Nanobody variants against a Flavobacterium histidine kinase

The surface this nanobody covers is a mostly helical, acidic patch on a histidine kinase from Flavobacterium. Aspartates and glutamates lie around a serine, with a phenylalanine and a methionine offering nonpolar surface alongside.

The target, possibly a single domain of the kinase: MTNLTIFYTDDDEDDLSFFEDAVESLPEKIQLKTYNGGDKLLVAIYNPPPTPHVVFLDLNMPGKNGFDVLTELRNSEKKDIPVIIFSTSNEPGIIEKCRLLGANLFITKPVLMKDIVKSIEHALRINWKEFVPDTKNFVYKS

The starting nanobody: EVQLVESGGGVVQPGGSLRLSCVASRITVSGRRMAWYRQTPGNQRDWLATIMSSGTQMYADSVKGRFTVSRDNAKNTVYLQMNSLRPEDTALYYCRDKNYDYWGQGTLVTVSS

Folding the sequences together gives this model.
Amino acid sequence: MTNLTIFYTDDDEDDLSFFEDAVESLPEKIQLKTYNGGDKLLVAIYNPPPTPHVVFLDLNMPGKNGFDVLTELRNSEKKDIPVIIFSTSNEPGIIEKCRLLGANLFITKPVLMKDIVKSIEHALRINWKEFVPDTKNFVYKS
Amino acid sequence: EVQLVESGGGVVQPGGSLRLSCVASRITVSGRRMAWYRQTPGNQRDWLATIMSSGTQMYADSVKGRFTVSRDNAKNTVYLQMNSLRPEDTALYYCRDKNYDYWGQGTLVTVSS
């Protein structure tokens, strides 16, 4: 069975470490690649292998922020890669902006490790080929 | 060469305690993400605990409440205090620097009656 590949981009190294720890606590064998900037994520996406099954993307990063990354991806030949926004924000305006820019799912970053694990498990159960985001299913709250 | 050297493993009865040490050379543990893992034969390494750059501690559910990760910057050492040990805690225990992905050689812990 082919292992799932997750890309996660966030400029906060502790958040990168939390996410790595959550992935490593799962029984599934997952290839995780982390990037500490939006430009580094884009370089990795444009230079496979590996190709991500799903991207977790933080919004607030210096330089090329999450909105910039999402916009660029959706205007590129990699436009179909599933993108989950993984952010501390829960403001409806920000959430709607992400949906309109073409993100597949919005997850507000949980504070507890168990809830980060649940969020990753949720994302792994989605069949992205069949998932169509709407106002009812776009936001996941663990 | 960067080295992480684990020590403190040994044989202990169920319910006992051990403290593992990870001494670093050629790097500092201060401000680094340092972690402990364990491995049983035929299995992959399991993550146990991380001490973050901020000092925040994270634990796997299987060890939360029994294991404590800490660091002593003056001794350039990371610790894993293991209490209420169980036979399933028998494993080779590794220290890891998550910033640069350095690993120690491991120290063996055996929990048996």

Numbering is sequential along each chain and follows no antibody scheme. All structures and outcomes here come from computational prediction, and none has been confirmed by experiment.

At the start, binder R33 in CDR1 pairs with target E13, while CDR2 lies over target D14, S17, F18, D21 and M113. Framework residues Y37 and W47 cover target D21, E24 and S25, and R96 and K98 in CDR3 bring positive charge to target E20, D21 and E24. Each variant is made from the incumbent, the best design so far.

The first variant changes S to N at position 53 and N to D at position 99. S53, in CDR2, hydrogen bonds to target D14, while N99, in CDR3, has no steady partner. The result is a predicted loss, and the starting design stays. The variant has no reliable pose to inspect. A disturbed bond to D14 or an added acid near an acidic surface could each be responsible.

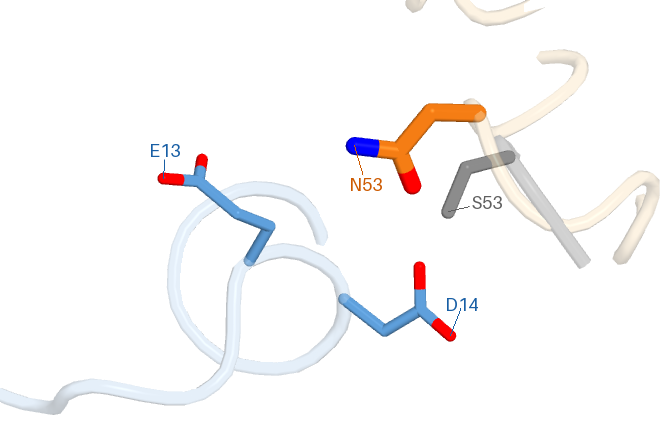
S to N at position 53 beside target E13 and D14, with the old side chain gray, the new one orange and target residues blue. These views use one predicted model apiece and draw its polar contacts as dashes; the description keeps to bonds found in a majority of the models.

Next come R to Q at position 33 and M to H at position 52. R33 forms a salt bridge with target E13, bonds to its backbone and rests against E13 and S17. M52, in CDR2, lies on target D14, S17 and F18. Predicted binding is far stronger, and this becomes the incumbent. Q33 gives up the salt bridge, keeps the backbone bond and the S17 contact, and adds a hydrogen bond to D14. H52 still touches S17 and F18 but also bonds to S17 and D21. Binder W47, T50 and T56 gain packing against target E24, D21 and F18, respectively. A richer hydrogen bond network probably suits this polar helix, though neither replacement can be credited alone.

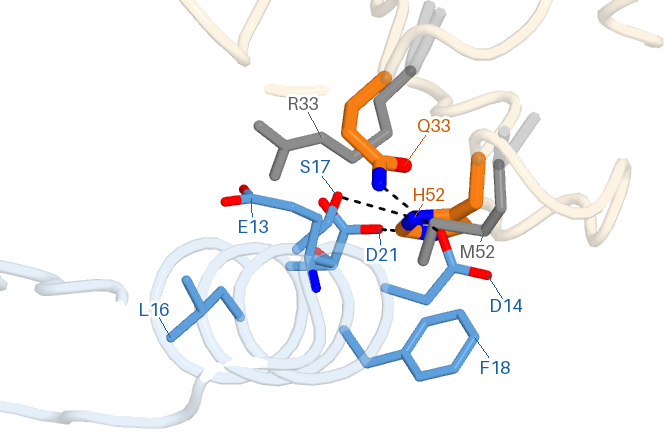
M to H at position 52 and R to Q at position 33, with target E13, D14, S17, F18 and D21.

Another variant combines Q to R at position 33 with S to K at position 53. Q33 contacts target E13, D14 and S17, and S53 bonds to D14 through both backbone and side chain. This is a much poorer predicted binder, with no dependable placement on the target. Restoring arginine may undo the glutamine's network, but its effect cannot be separated from the lysine's.

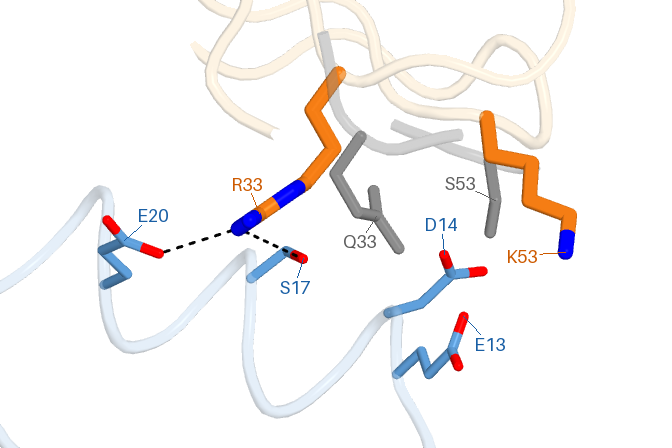
Q to R at position 33 and S to K at position 53, with target E13, D14, S17 and E20.

Within CDR2, S to Y at position 53 is paired with T to S at position 56. The original serine bonds to target D14, and the threonine leans on target F18. A large predicted loss follows. Y53 retains only the backbone bond to D14, and S56 still reaches F18. The likely costs are a side-chain bond lost with nothing in exchange and one less methyl group near the ring.

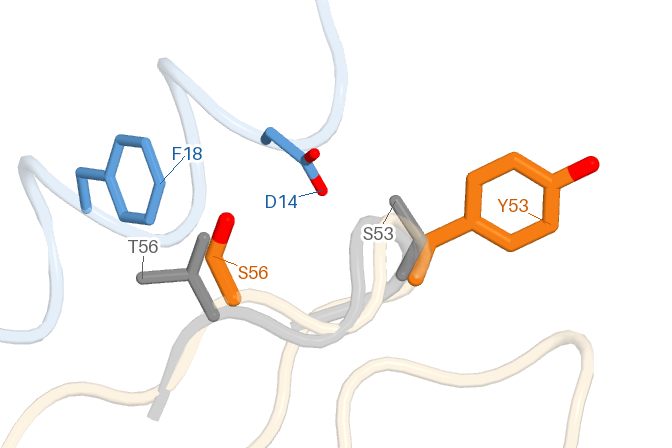
S to Y at position 53 and T to S at position 56, with target D14 and F18.

A single replacement, T to R at position 56, again alters the residue resting on target F18. The variant is predicted to bind worse. R56 also touches F18, so the contacts do not explain the loss. The added positive charge finds no salt bridge, despite the target's many acids.

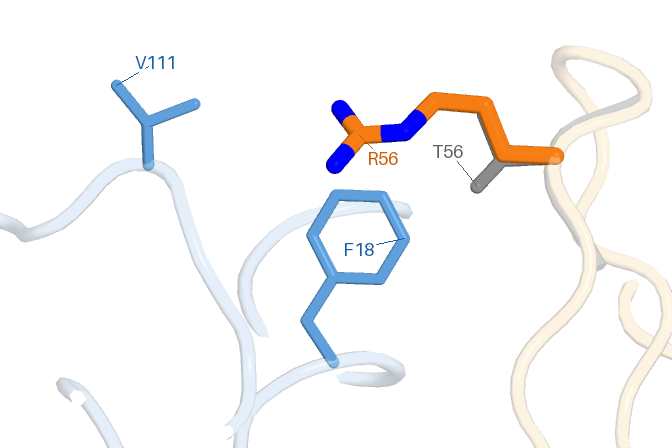
T to R at position 56, with target F18 and V111.

Two glutamines change together, Q to A at position 33 and Q to A at position 57. Q33 bonds to target D14 and the E13 backbone and touches S17, whereas Q57, in CDR2, makes no lasting contact. Predicted binding is weaker. A33 only grazes S17, and A57 remains out of contact. The missing hydrogen bonds at position 33 are the likelier cause, although an indirect effect from position 57 is possible.

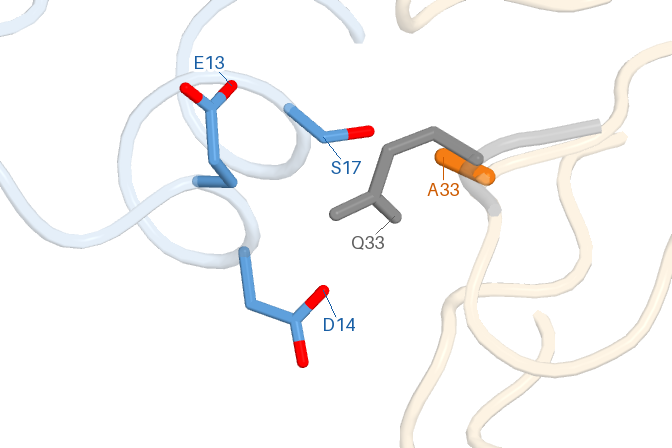
Q to A at position 33, with target E13, D14 and S17.

The next pair is H to A at position 52 and T to I at position 56. H52 bonds to target S17 and D21, and both old residues touch target F18. The predicted loss is large. A52 sits against D14 and F18 without hydrogen bonds, and I56 stays on F18. Binder Q33 and N99 pick up contacts toward the target's E13 end, while W47, T50 and K98 lose packing against target E24, D21 and E20. This suggests that the nanobody settles differently, perhaps because the histidine no longer ties it to the middle of the helix.

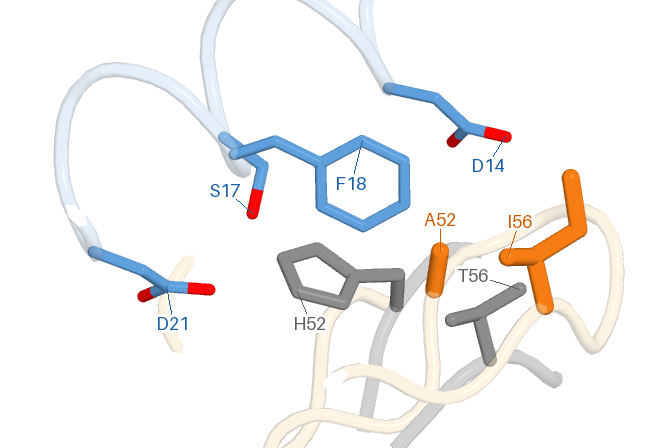
H to A at position 52 and T to I at position 56, with target D14, S17, F18 and D21.

In CDR3, a variant carries K to N at position 98. The lysine forms salt bridges with target E20 and D21, lies against E20, and bonds to the backbone and side chain of target S17. This variant is predicted to bind far worse, and no convincing complex emerges. Asparagine is short and neutral, so it probably supplies neither the reach nor the charge these partners need.

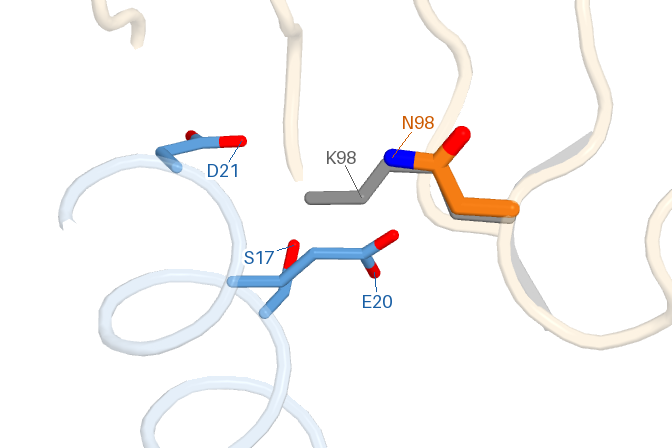
K to N at position 98, laid onto the incumbent's pose, with target S17, E20 and D21.

H to W at position 52 exchanges the ring that bonds to target S17 and D21 and touches F18. Predicted binding is much weaker, and the pose becomes uncertain. Tryptophan is larger and has only one ring nitrogen, so it plausibly crowds the site while failing to reproduce histidine's bonds.

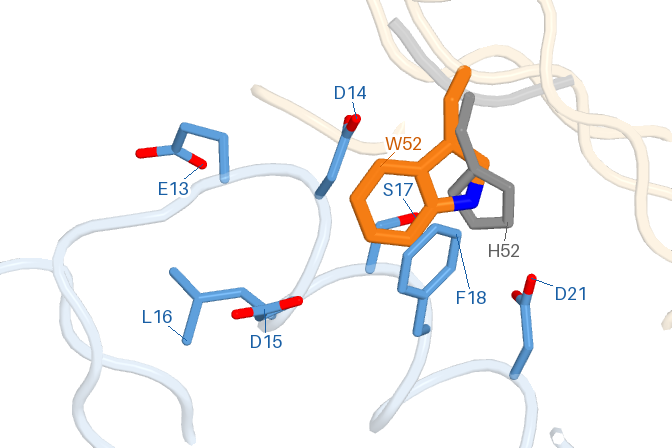
H to W at position 52, laid onto the incumbent's pose, with target residues including D14, S17, F18 and D21.

S to Y at position 53 now comes with M to K at position 58. S53 bonds to target D14, and M58, in CDR2, nestles against target F18 and M113. The outcome is a large predicted loss, without a trustworthy pose. A charged lysine may suit those nonpolar neighbours poorly, but tyrosine also featured in an earlier loss, so either could be responsible.

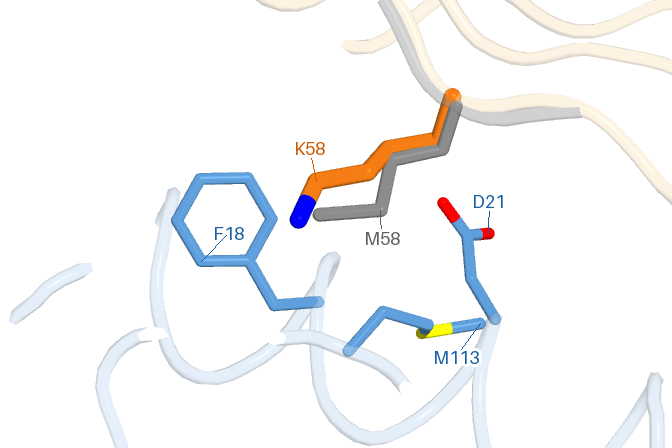
M to K at position 58, laid onto the incumbent's pose, with target F18, D21 and M113.

With K to Q at position 98, the residue engaging target S17, E20 and D21 changes again. The variant is a far poorer predicted binder and cannot be placed with confidence. Glutamine reaches farther than asparagine and can also donate hydrogen bonds, so the two results together point toward a need for positive charge.

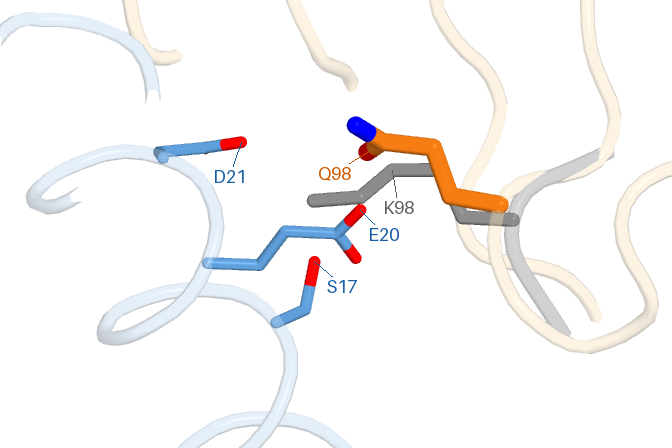
K to Q at position 98, laid onto the incumbent's pose, with target S17, E20 and D21.

M to H at position 58 changes the side chain lying against target F18 and M113. This gives a predicted gain and a new incumbent. H58 keeps both contacts and adds packing and a hydrogen bond with target D21. Histidine seems suited to this boundary, offering a ring to the nonpolar residues and a nitrogen to the acid.

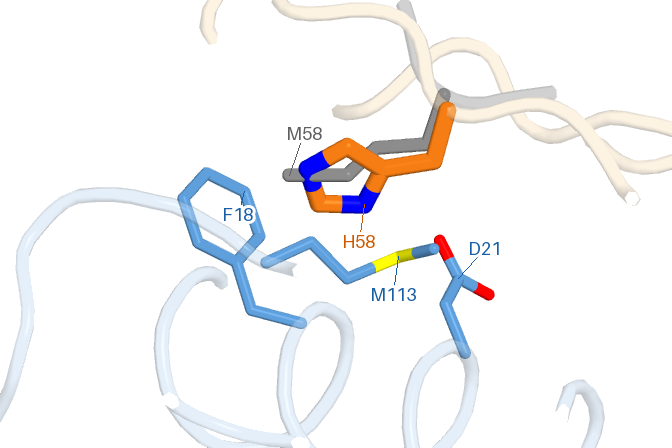
M to H at position 58, with target F18, D21 and M113.

A further variant has H to Y at position 58 and K to Y at position 98. H58 touches target F18, D21 and M113, and K98 holds target S17, E20 and D21. Predicted binding is far weaker, with no well-defined pose. Losing the lysine could be enough, given the other replacements at position 98, so little can be inferred about tyrosine at position 58.

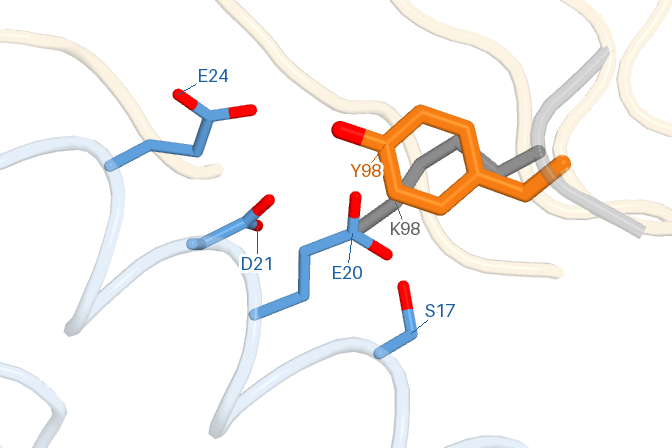
K to Y at position 98, laid onto the incumbent's pose, with target S17, E20, D21 and E24.

S to K at position 53 is next combined with Y to D at position 100. S53 bonds to target D14, while Y100, in CDR3, has no consistent contact. The variant is predicted to bind better and becomes the incumbent. K53 trades the D14 bond for a salt bridge with target E13, D100 finds no steady partner, and binder W47 loses its contact with target S25. The salt bridge is a plausible cause, though position 100 may contribute indirectly. The earlier loss with K53 came alongside R33, which suggests that the arginine, or the two positive charges together near E13, was the problem then.

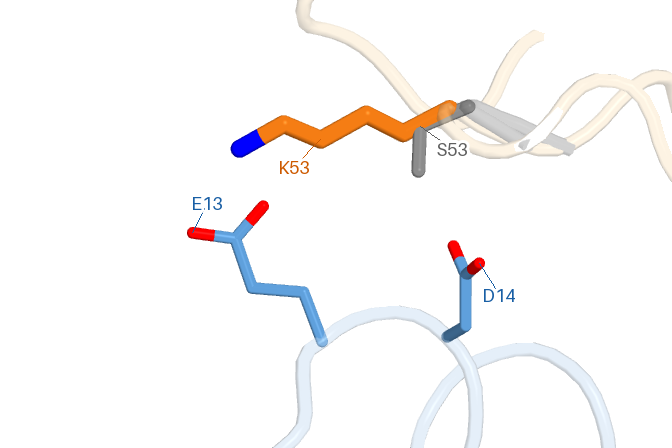
S to K at position 53, with target E13 and D14.

Q to A at position 33 is paired with H to L at position 52. Q33 bonds to target E13 and D14, and H52 bonds to target S17 and D21 while touching F18. The result is a large predicted loss, and the binding geometry is unresolved. Neither new side chain can form hydrogen bonds, which probably strips away much of the polar network along the helix.

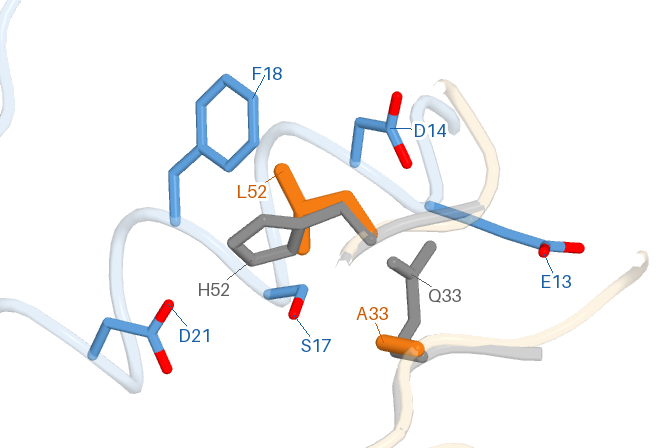
H to L at position 52 and Q to A at position 33, laid onto the incumbent's pose, with target E13, D14, S17, F18 and D21.

The best design overall carries R to Q at position 33, M to H at position 52, S to K at position 53, M to H at position 58 and Y to D at position 100. It is a far better predicted binder than the start, and its interface is modelled with confidence.

Its sequence: EVQLVESGGGVVQPGGSLRLSCVASRITVSGRQMAWYRQTPGNQRDWLATIHKSGTQHYADSVKGRFTVSRDNAKNTVYLQMNSLRPEDTALYYCRDKNDDYWGQGTLVTVSS

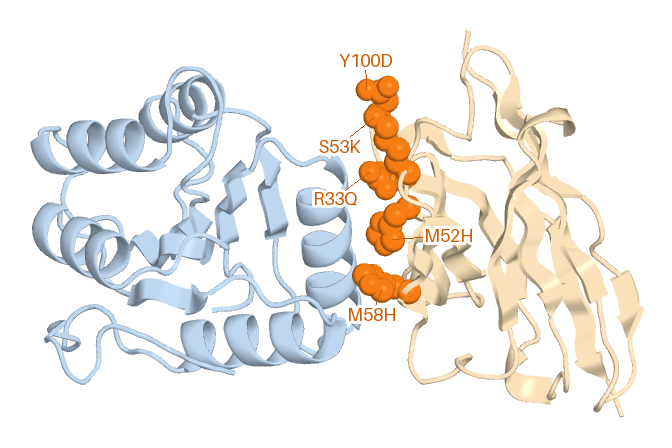
The whole final complex, with the target pale blue, the binder pale orange and side chains that differ from the start as orange spheres.

Against this target, the predictions favor well-placed hydrogen bonds and positive charges along the acidic helix. At the centre, they favor lysine at binder position 98 for target S17, E20 and D21, and histidines at positions 52 and 58 that both touch target F18 and bond to D21. Toward target E13 and D14, they favor glutamine at position 33 and, in its company, lysine at position 53, although both arrived in paired replacements. Threonine remains the preferred residue at position 56, against target F18. Binder Y37, W47, T50, S54 and R96 complete the interface but were never varied.

The predictions argue against neutral residues at position 98, against tryptophan at position 52 and against arginine at position 56. With less certainty, because the evidence comes from pairs, they also discourage nonpolar side chains at positions 33 and 52, tyrosine at position 53 and lysine at position 58. Even on this acidic surface, positive charge appears useful only where it reaches a carboxylate without disturbing the neighbouring hydrogen bonds.